Mutating a minibinder against a DUF559 domain

The starting design was an 81-residue minibinder with four helices, set mainly by its third and fourth against a DUF559 domain-containing protein from Roseivirga. Every structure and every effect on binding described here was computed, not measured.

Target sequence: MTERKMFYGASPTLFEQAKRLRENMTYHEKLLWEKIKSNQIHGLRFKAQHPIAIYIVDFYCHKLKLVIEVDGKNHMEKDQAEYDADRSHELHDFGISVIRFSNQEIEQNIEKVITEISNLCLNLLRHISSE

Starting design: ERRQVREILRFLDRAERLAEANVSDRESRRLARRFARFRRRILRGGSPALRRRAAFAALQIAWIFGDDSKDENEIFRILFQ

Backbone model:
């Protein structure tokens, strides 16, 4: 199923939630989005607040199966830790690569963040080309 | 209702073109067959539920392959009114 490969069974309700999140992105998400939107990174299309299965990820590039997360979670709650582990495991099972940046990294060193994203994207593009 | 049907048919056409430009020929043909079934059923007086399913199928393609959020907003209006 084509939709399974793109959204991994995400429901219409999750798309509605994702749209709300796009309209209400955090300050740090907006900073990063301004640098990756509009195919700025090697012509790659990223989507903000993308639905996958039961999750909404911060930024997703389908061509590379790459998720970029802005890690703004600050409380050490046990429920959050288990949820994050289950989420990471499920994304990995889908063949999705995940890279995370803290709010501090984005705010204080955005150019380094973009360089890391750019280098990762080039490496992933190389793997697609060799296959 | 006739306006909504025309809008949904237009969204299906646009999504099909987006898919054709972005997925394999096999996947494009699969989507084309699915969208043709939606189109036929909607033209035969499809229910509101059928129209919402068709709009959602178009939304998924526009979400992943579209460069312009205007299409997404129009589809969301149909889905969630």
């Amino acid at each position: 199923m084509t939709e399974r490969k793109m959204f991994y069974g995400a429901s219409p309700t999750l798309f509605e939630q994702a749209k709300r999140l796009r309209e209400n992105m955090t300050y740090h998400e907006k900073l990063l989005w301004e640098k990756i939107k509009s195919n700025q990174i090697h012509g790659l299309r990223f989507k903000a607040q993308h639905p996958i299965a039961i999750y909404i990820v911060d930024f997703y590039c389908h061509k590379l199966k790459l998720v970029i997360e802005v890690d703004g979670k600050n409380h050490m709650e046990k429920d959050q830790a288990e949820y994050d582990a289950d989420r990471s495991h499920e994304l990995h099972d889908f063949g999705i690569s995940v890279i995370r940046f803290s709010n501090q990294e984005i705010e204080q060193n955005i150019e380094k963040v973009i360089t890391e994203i750019s280098n990762l994207c080039l490496n992933l593009l190389r793997h697609i080309s060799s296959e | 209702e006739r306006r909504q049907v025309r809008e949904i048919l237009r969204f299906l056409d646009r999504a099909e073109r987006l898919a054709e430009a972005n997925v394999s020929d096999r996947e494009s043909r699969r989507l084309a067959r699915r969208f043709a079934r939606f189109r036929r059923r909607i033209l035969r007086g499809g229910s509101p539920a059928l129209r919402r399913r068709a709009a959602f199928a178009a939304l998924q393609i526009a979400w992943i392959f579209g460069d312009d959020s205007k299409d997404e907003n129009e589809i969301f209006r149909i889905l969630f009114q």

From helix 3, the binder's F56, L59, Q60 and W63 gathered around the target's F15, while I64 and F65 lay against the target's M6. From helix 4, F76 and F80 covered the target helix carrying P12, E16 and K19. Salt bridges joined the binder's R34, D67 and E72 to the target's E3, R45 and R22, respectively. Each trial mutated the parent sequence, meaning the best binder so far, and was compared with it.

Trial 1, L59Y+Q60R+I64V+E72R, was predicted to impair binding. The binder could no longer be placed with confidence, leaving no new contacts to read. Its L59 and Q60 had both touched the target's F15, where larger side chains may have been crowded, and E72R put a positive charge where an acid had paired with the target's R22.

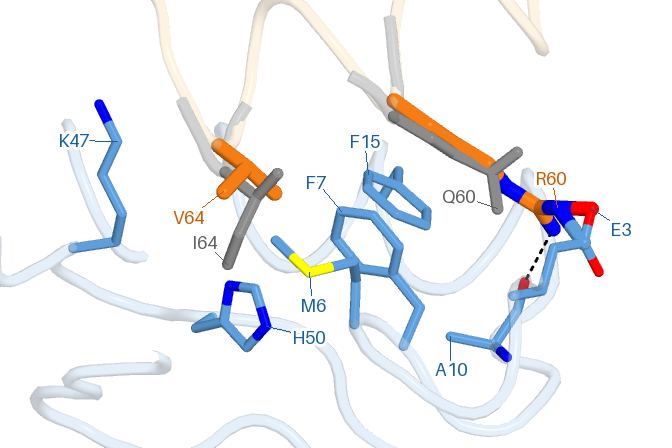
I64V and Q60R near the target's M6, F7 and F15, with old side chains gray, new ones orange and target residues blue. Dashes in these pictures mark polar contacts in a single prediction; the text counts only contacts that most of the models share.

Trial 2 made E27D+L31V+R34Q+F65Y and left predicted affinity about the same. The binder's Y65 kept the old ring's contact with the target's M6 and also leaned on its R45. The salt bridges from the binder's R34 and D67 both disappeared, suggesting that they were dispensable or that other contacts compensated. The parent sequence stayed.

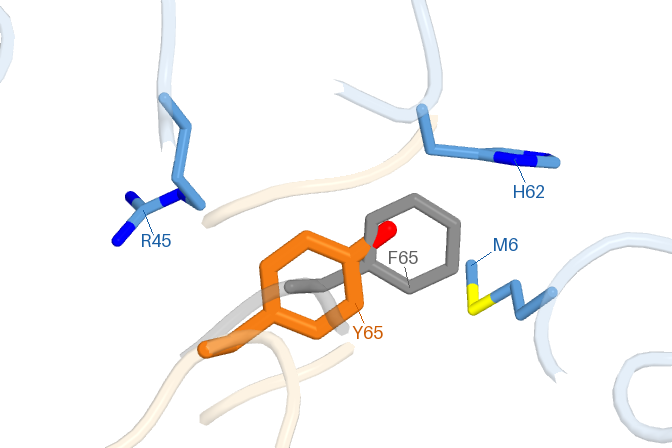
F65Y beside the target's M6, R45 and H62.

In trial 3, L31K+I61F+F65I+F80M was expected to reduce affinity. No reliable pose emerged. The binder gave up the F65 ring at the target's M6 and the F80 ring at its P12 and E16, and the replacements may have covered those surfaces less well.

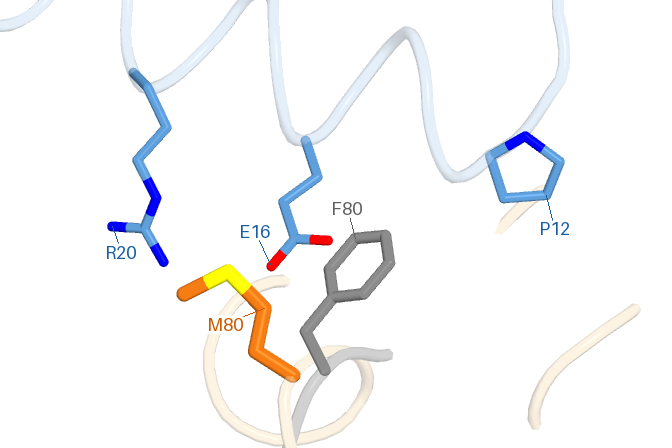
F80M, laid onto the parent's pose, near the target's P12, E16 and R20.

With R30D+F56V+I64M+F76V, trial 4 was predicted to bind more weakly. Its placement was uncertain too. The binder's F56 and F76 had both reached the target's F15, and two short valines would probably have left gaps around that ring.

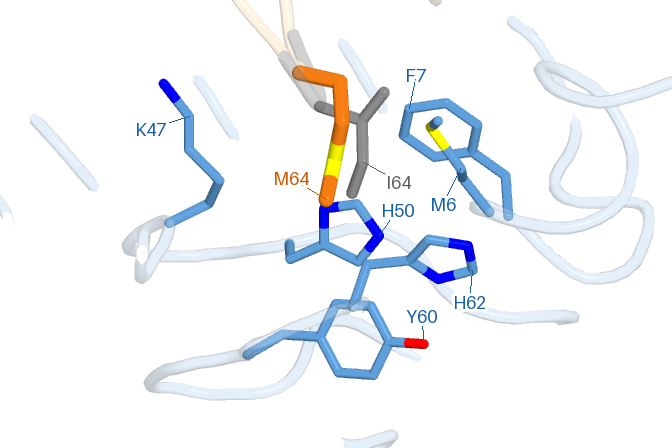
I64M among the target's M6, F7, Y60 and H62.

Trial 5 introduced R3P+R30D+L31A+F76L, which was predicted to improve binding. On helix 4, the binder's L76 kept contact with the target's F15 and K19 but let go of its E16. The binder's E72 gained a salt bridge to the target's K47. None of the other new residues held a steady contact, so any effect of theirs was probably indirect. No single mutation could be credited, and all four entered the parent sequence.

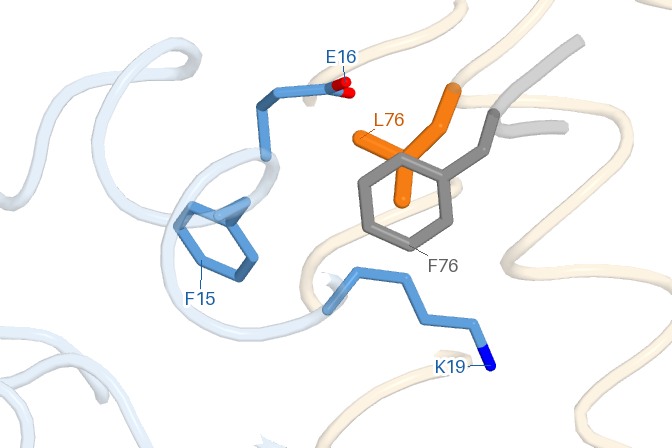
F76L facing the target's F15, E16 and K19.

W63I+I64D+F65D+E72Q, in trial 6, was predicted to weaken binding severely. The binder had no dependable position. Its W63 had spanned the target's F7, F15, A18, R22 and P51, a reach isoleucine cannot match. The set also put two acids beside the target's nonpolar M6 and removed the charge that had paired with its R22 and K47.

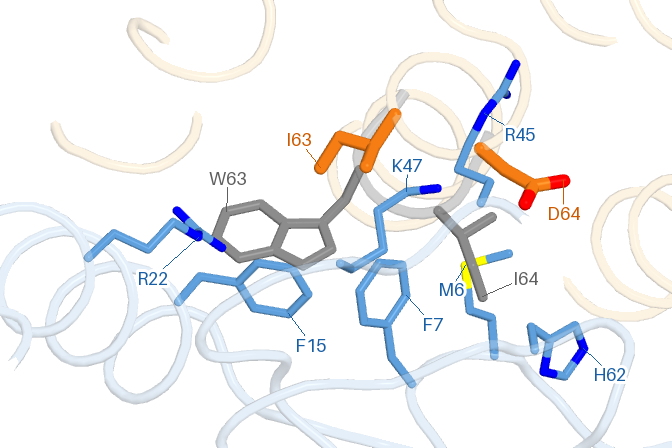
W63I and I64D near the target's M6, F7, F15 and R22.

Trial 7 tried F38L+G46A+E72I+L76F and was expected to reduce affinity. The binder's I72 only grazed the target's R22, with the salt bridges gone, and its W63 lost a backbone hydrogen bond to the target's K47. The restored F76 touched the target's E16 again, while binder positions 38 and 46 stayed clear of the target. Losing an acid beside basic residues was a plausible cause.

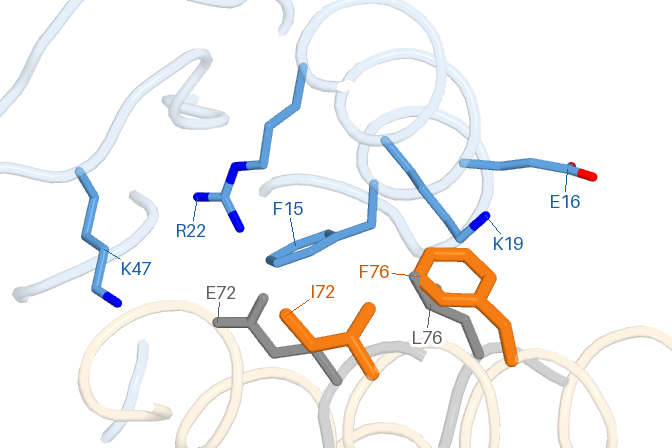
L76F and E72I beside the target's F15, K19, R22 and K47.

For trial 8, I61M+W63F+I64S+L76T, the prediction was much weaker binding. No trustworthy complex formed. Phenylalanine kept a ring at binder position 63, but a smaller one, while serine and threonine withdrew nonpolar surface from the target's M6 and F15. Together they probably left the hydrophobic patch underfilled.

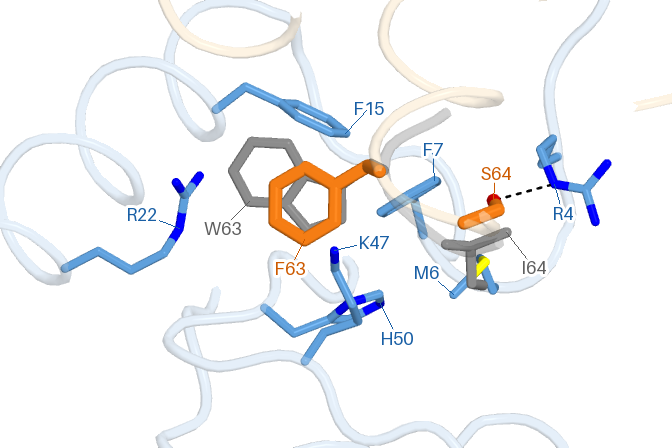
W63F and I64S near the target's M6, F7, F15 and H50.

Trial 9 combined F56M+W63N+G66E+E72D and was predicted to impair binding greatly. The pose was unresolved. The binder lost two rings from around the target's F15, along with the flexible loop glycine whose backbone had bonded to the target's K47. Aspartate preserved the charge at binder position 72, though with less reach.

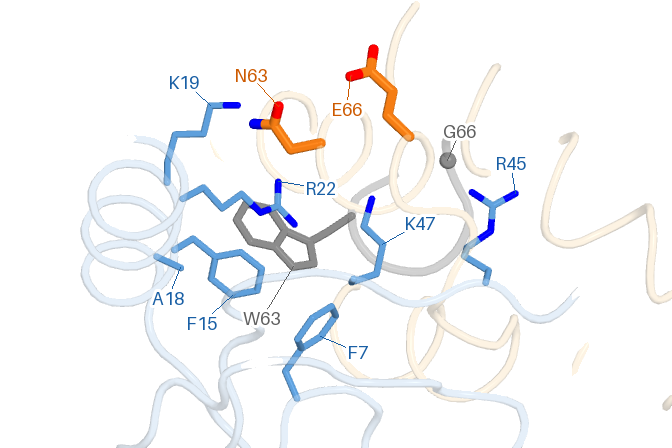
W63N and G66E, laid onto the parent's pose, near the target's F15, R22 and K47.

A large drop in affinity was expected from trial 10, E27D+F56L+L59V+I64K. The binder again found no convincing seat, although its W63 was intact. Its side chains at 56 and 59 shrank beside the target's F15, and lysine brought a charge to where I64 had met the target's M6, H50 and H62. Either change may have loosened the packing.

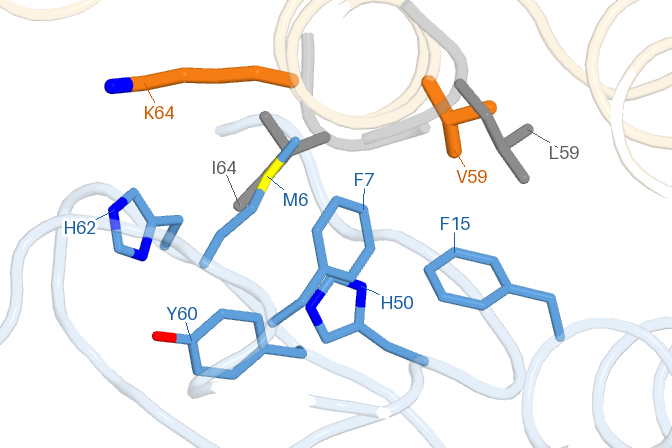
I64K and L59V near the target's M6, F15 and H62.

Trial 11, E27D+F56H+I61T+F80V, was predicted to bind far more weakly. Its docking was uncertain. The binder's F56 and F80 had both touched the target's P12, and proline pairs well with aromatic faces, which a polar histidine and a small valine may have replaced poorly. I61T also made a contact with the target's M6 more polar.

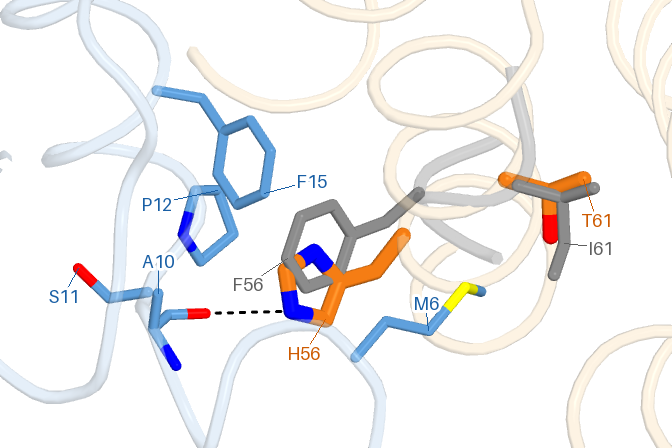
F56H and I61T near the target's M6, P12 and F15.

The mutations in trial 12 were E27K+F56L+L59F+I61S, and they were predicted to weaken binding sharply. No pose could be trusted. The binder's E27 had held no steady contact, so suspicion fell on helix 3, where moving the ring from 56 to 59 reshaped the surface facing the target's F15 and serine offered little to its M6.

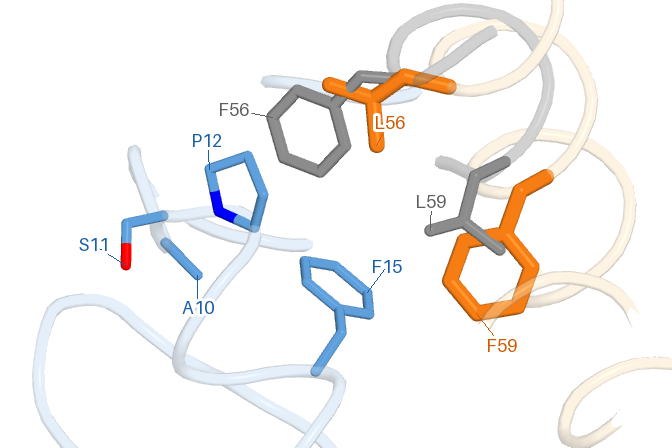
F56L and L59F beside the target's S11, P12 and F15.

Trial 13 brought F56Y+I64Y+F65Y+L76I, with no clear change in predicted binding. The binder's Y56 stayed against the target's P12 and F15 and hydrogen-bonded to the backbone of its A10. Y64 bonded to the backbone of the target's R45 and H62, and Y65 still met its M6. However, the binder's I76 lost the target's F15, and E72 lost the target's K47. Tyrosines seemed to fit, perhaps by preserving nonpolar surface, but the parent sequence was kept.

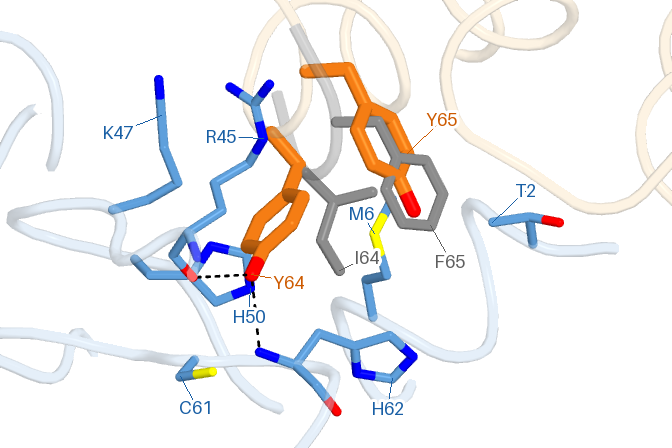
I64Y and F65Y among the target's M6, R45, K47 and H62.

In trial 14, F56M+I61N+D67P+F80V was expected to reduce affinity substantially. The binder's position could not be established. Both rings over the target's P12 were removed, as was the acid paired with its R45. Because that salt bridge had vanished harmlessly in trial 2, the lost packing or a loop stiffened by proline seemed likelier causes.

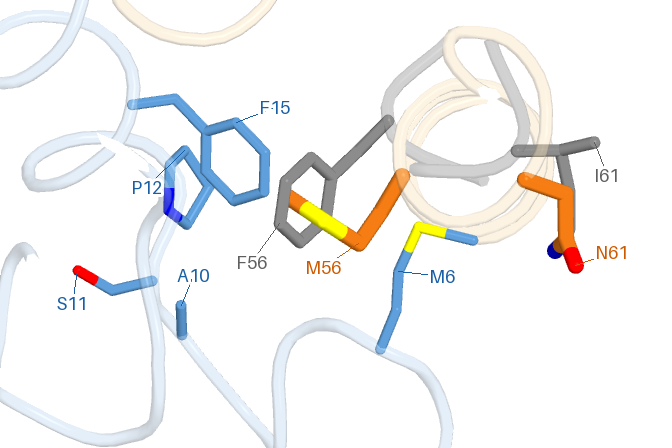
F56M and I61N near the target's M6, P12 and F15.

Trial 15, N73D+I75A, was predicted to strengthen binding. At binder position 73, a hydrogen bond to the target's K19 became a salt bridge, a natural match for lysine. A75, like the isoleucine before it, had no steady contact. The pose also shifted: the binder's E16, on helix 1, reached the target's M6 and H62, while its F65 left the target's M6 and R45. The charge pair and the shift may both have helped, and both mutations joined the parent sequence.

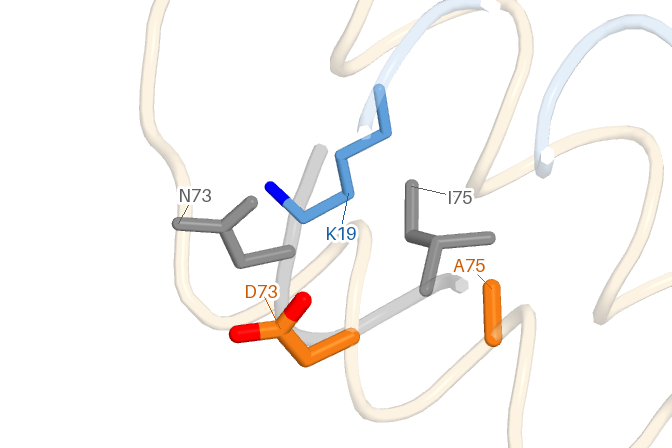
N73D and I75A with the target's K19.

Trial 16 made N22H+L43R and was predicted to bind more weakly. The binder's loop residue N22 had been hydrogen-bonding to the backbone of the target's G43 and R45. Histidine rested against the target's L44 and K63 without those bonds, and the binder's V23 lost its own backbone bond to the target's R45. With binder position 43 off the interface, the small amide's fit was the likelier loss.

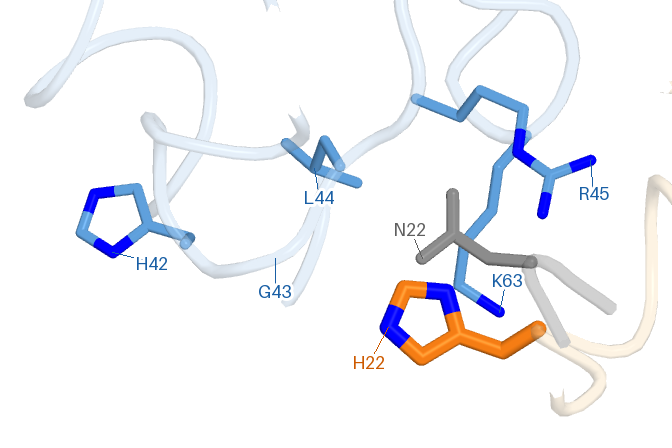
N22H beside the target's G43, L44, R45 and K63.

L59M+G66L+D67E+D73I, in trial 17, was predicted to impair binding. The binder's M59 still touched the target's F15, and L66 and E67 gained hydrogen bonds to the target backbone at K47 and S38. But I73 gave up the salt bridge to the target's K19, and the binder's N22 moved from the target's R45 toward its N39. The new bonds apparently did not make up for these losses.

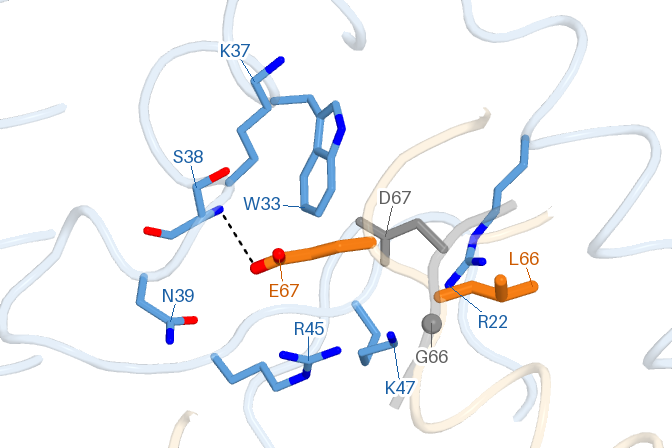
D67E and G66L near the target's S38, N39, R45 and K47.

Trial 18, L43R+R51Q+I64V+K70R, was expected to enhance affinity. The binder's V64 kept isoleucine's contacts with the target's M6 and F7 and its backbone bond to the target's K47, and the other new residues made no steady contact. On helix 2, the binder's D25 and S28 gained hydrogen bonds to the target's N39 and R45, while W63 lost one to the target's H50. The mutated residues' own contacts did not explain the result. All four mutations were kept, including L43R and I64V, which had each appeared in a losing set.

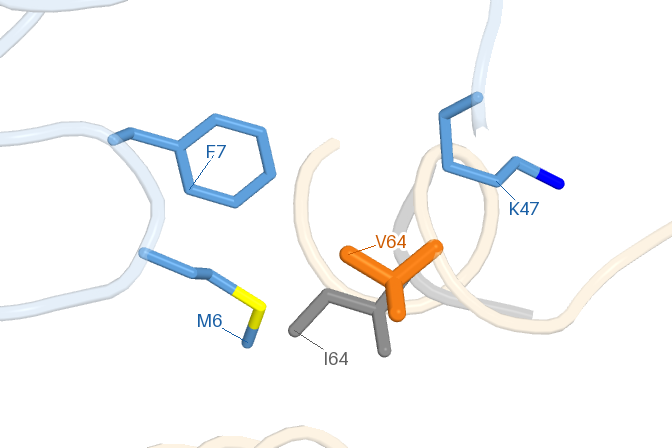
I64V against the target's M6, F7 and K47.

That design was the best overall, with a confident modelled interface and much tighter predicted binding than the start. It carried R3P+R30D+L31A+L43R+R51Q+I64V+K70R+N73D+I75A+F76L.

Final design: ERPQVREILRFLDRAERLAEANVSDRESRDAARRFARFRRRIRRGGSPALQRRAAFAALQIAWVFGDDSRDEDEALRILFQ

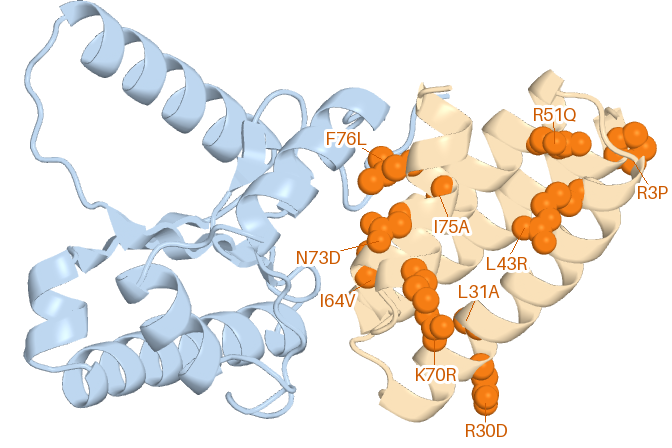
The final complex, with the target pale blue, the binder pale orange and side chains that differ from the start as orange spheres.

The predictions favored a binder that covered the target's F7, P12 and F15 with large nonpolar side chains: tryptophan at binder position 63, phenylalanine or tyrosine at 56, leucine at 59 and phenylalanine at 80, with Q60 alongside. Beside the target's M6, binder position 64 accommodated isoleucine, valine or tyrosine, and leucine served at 76. Around that patch, the target's K19 and R22 favored the binder's acids E72 and D73. In the shifted pose, the binder's E16 bonded to the target's M6 and H62, and its N22, V23, D25 and S28 held the target's loop around R45.

The predictions went against sets that shrank the rings at binder positions 56, 63 or 80, put a charge at 64, removed the acids at 72 or 73, or replaced N22 with histidine. Since every trial changed several residues together, these preferences remain inferences from whole sets of mutations.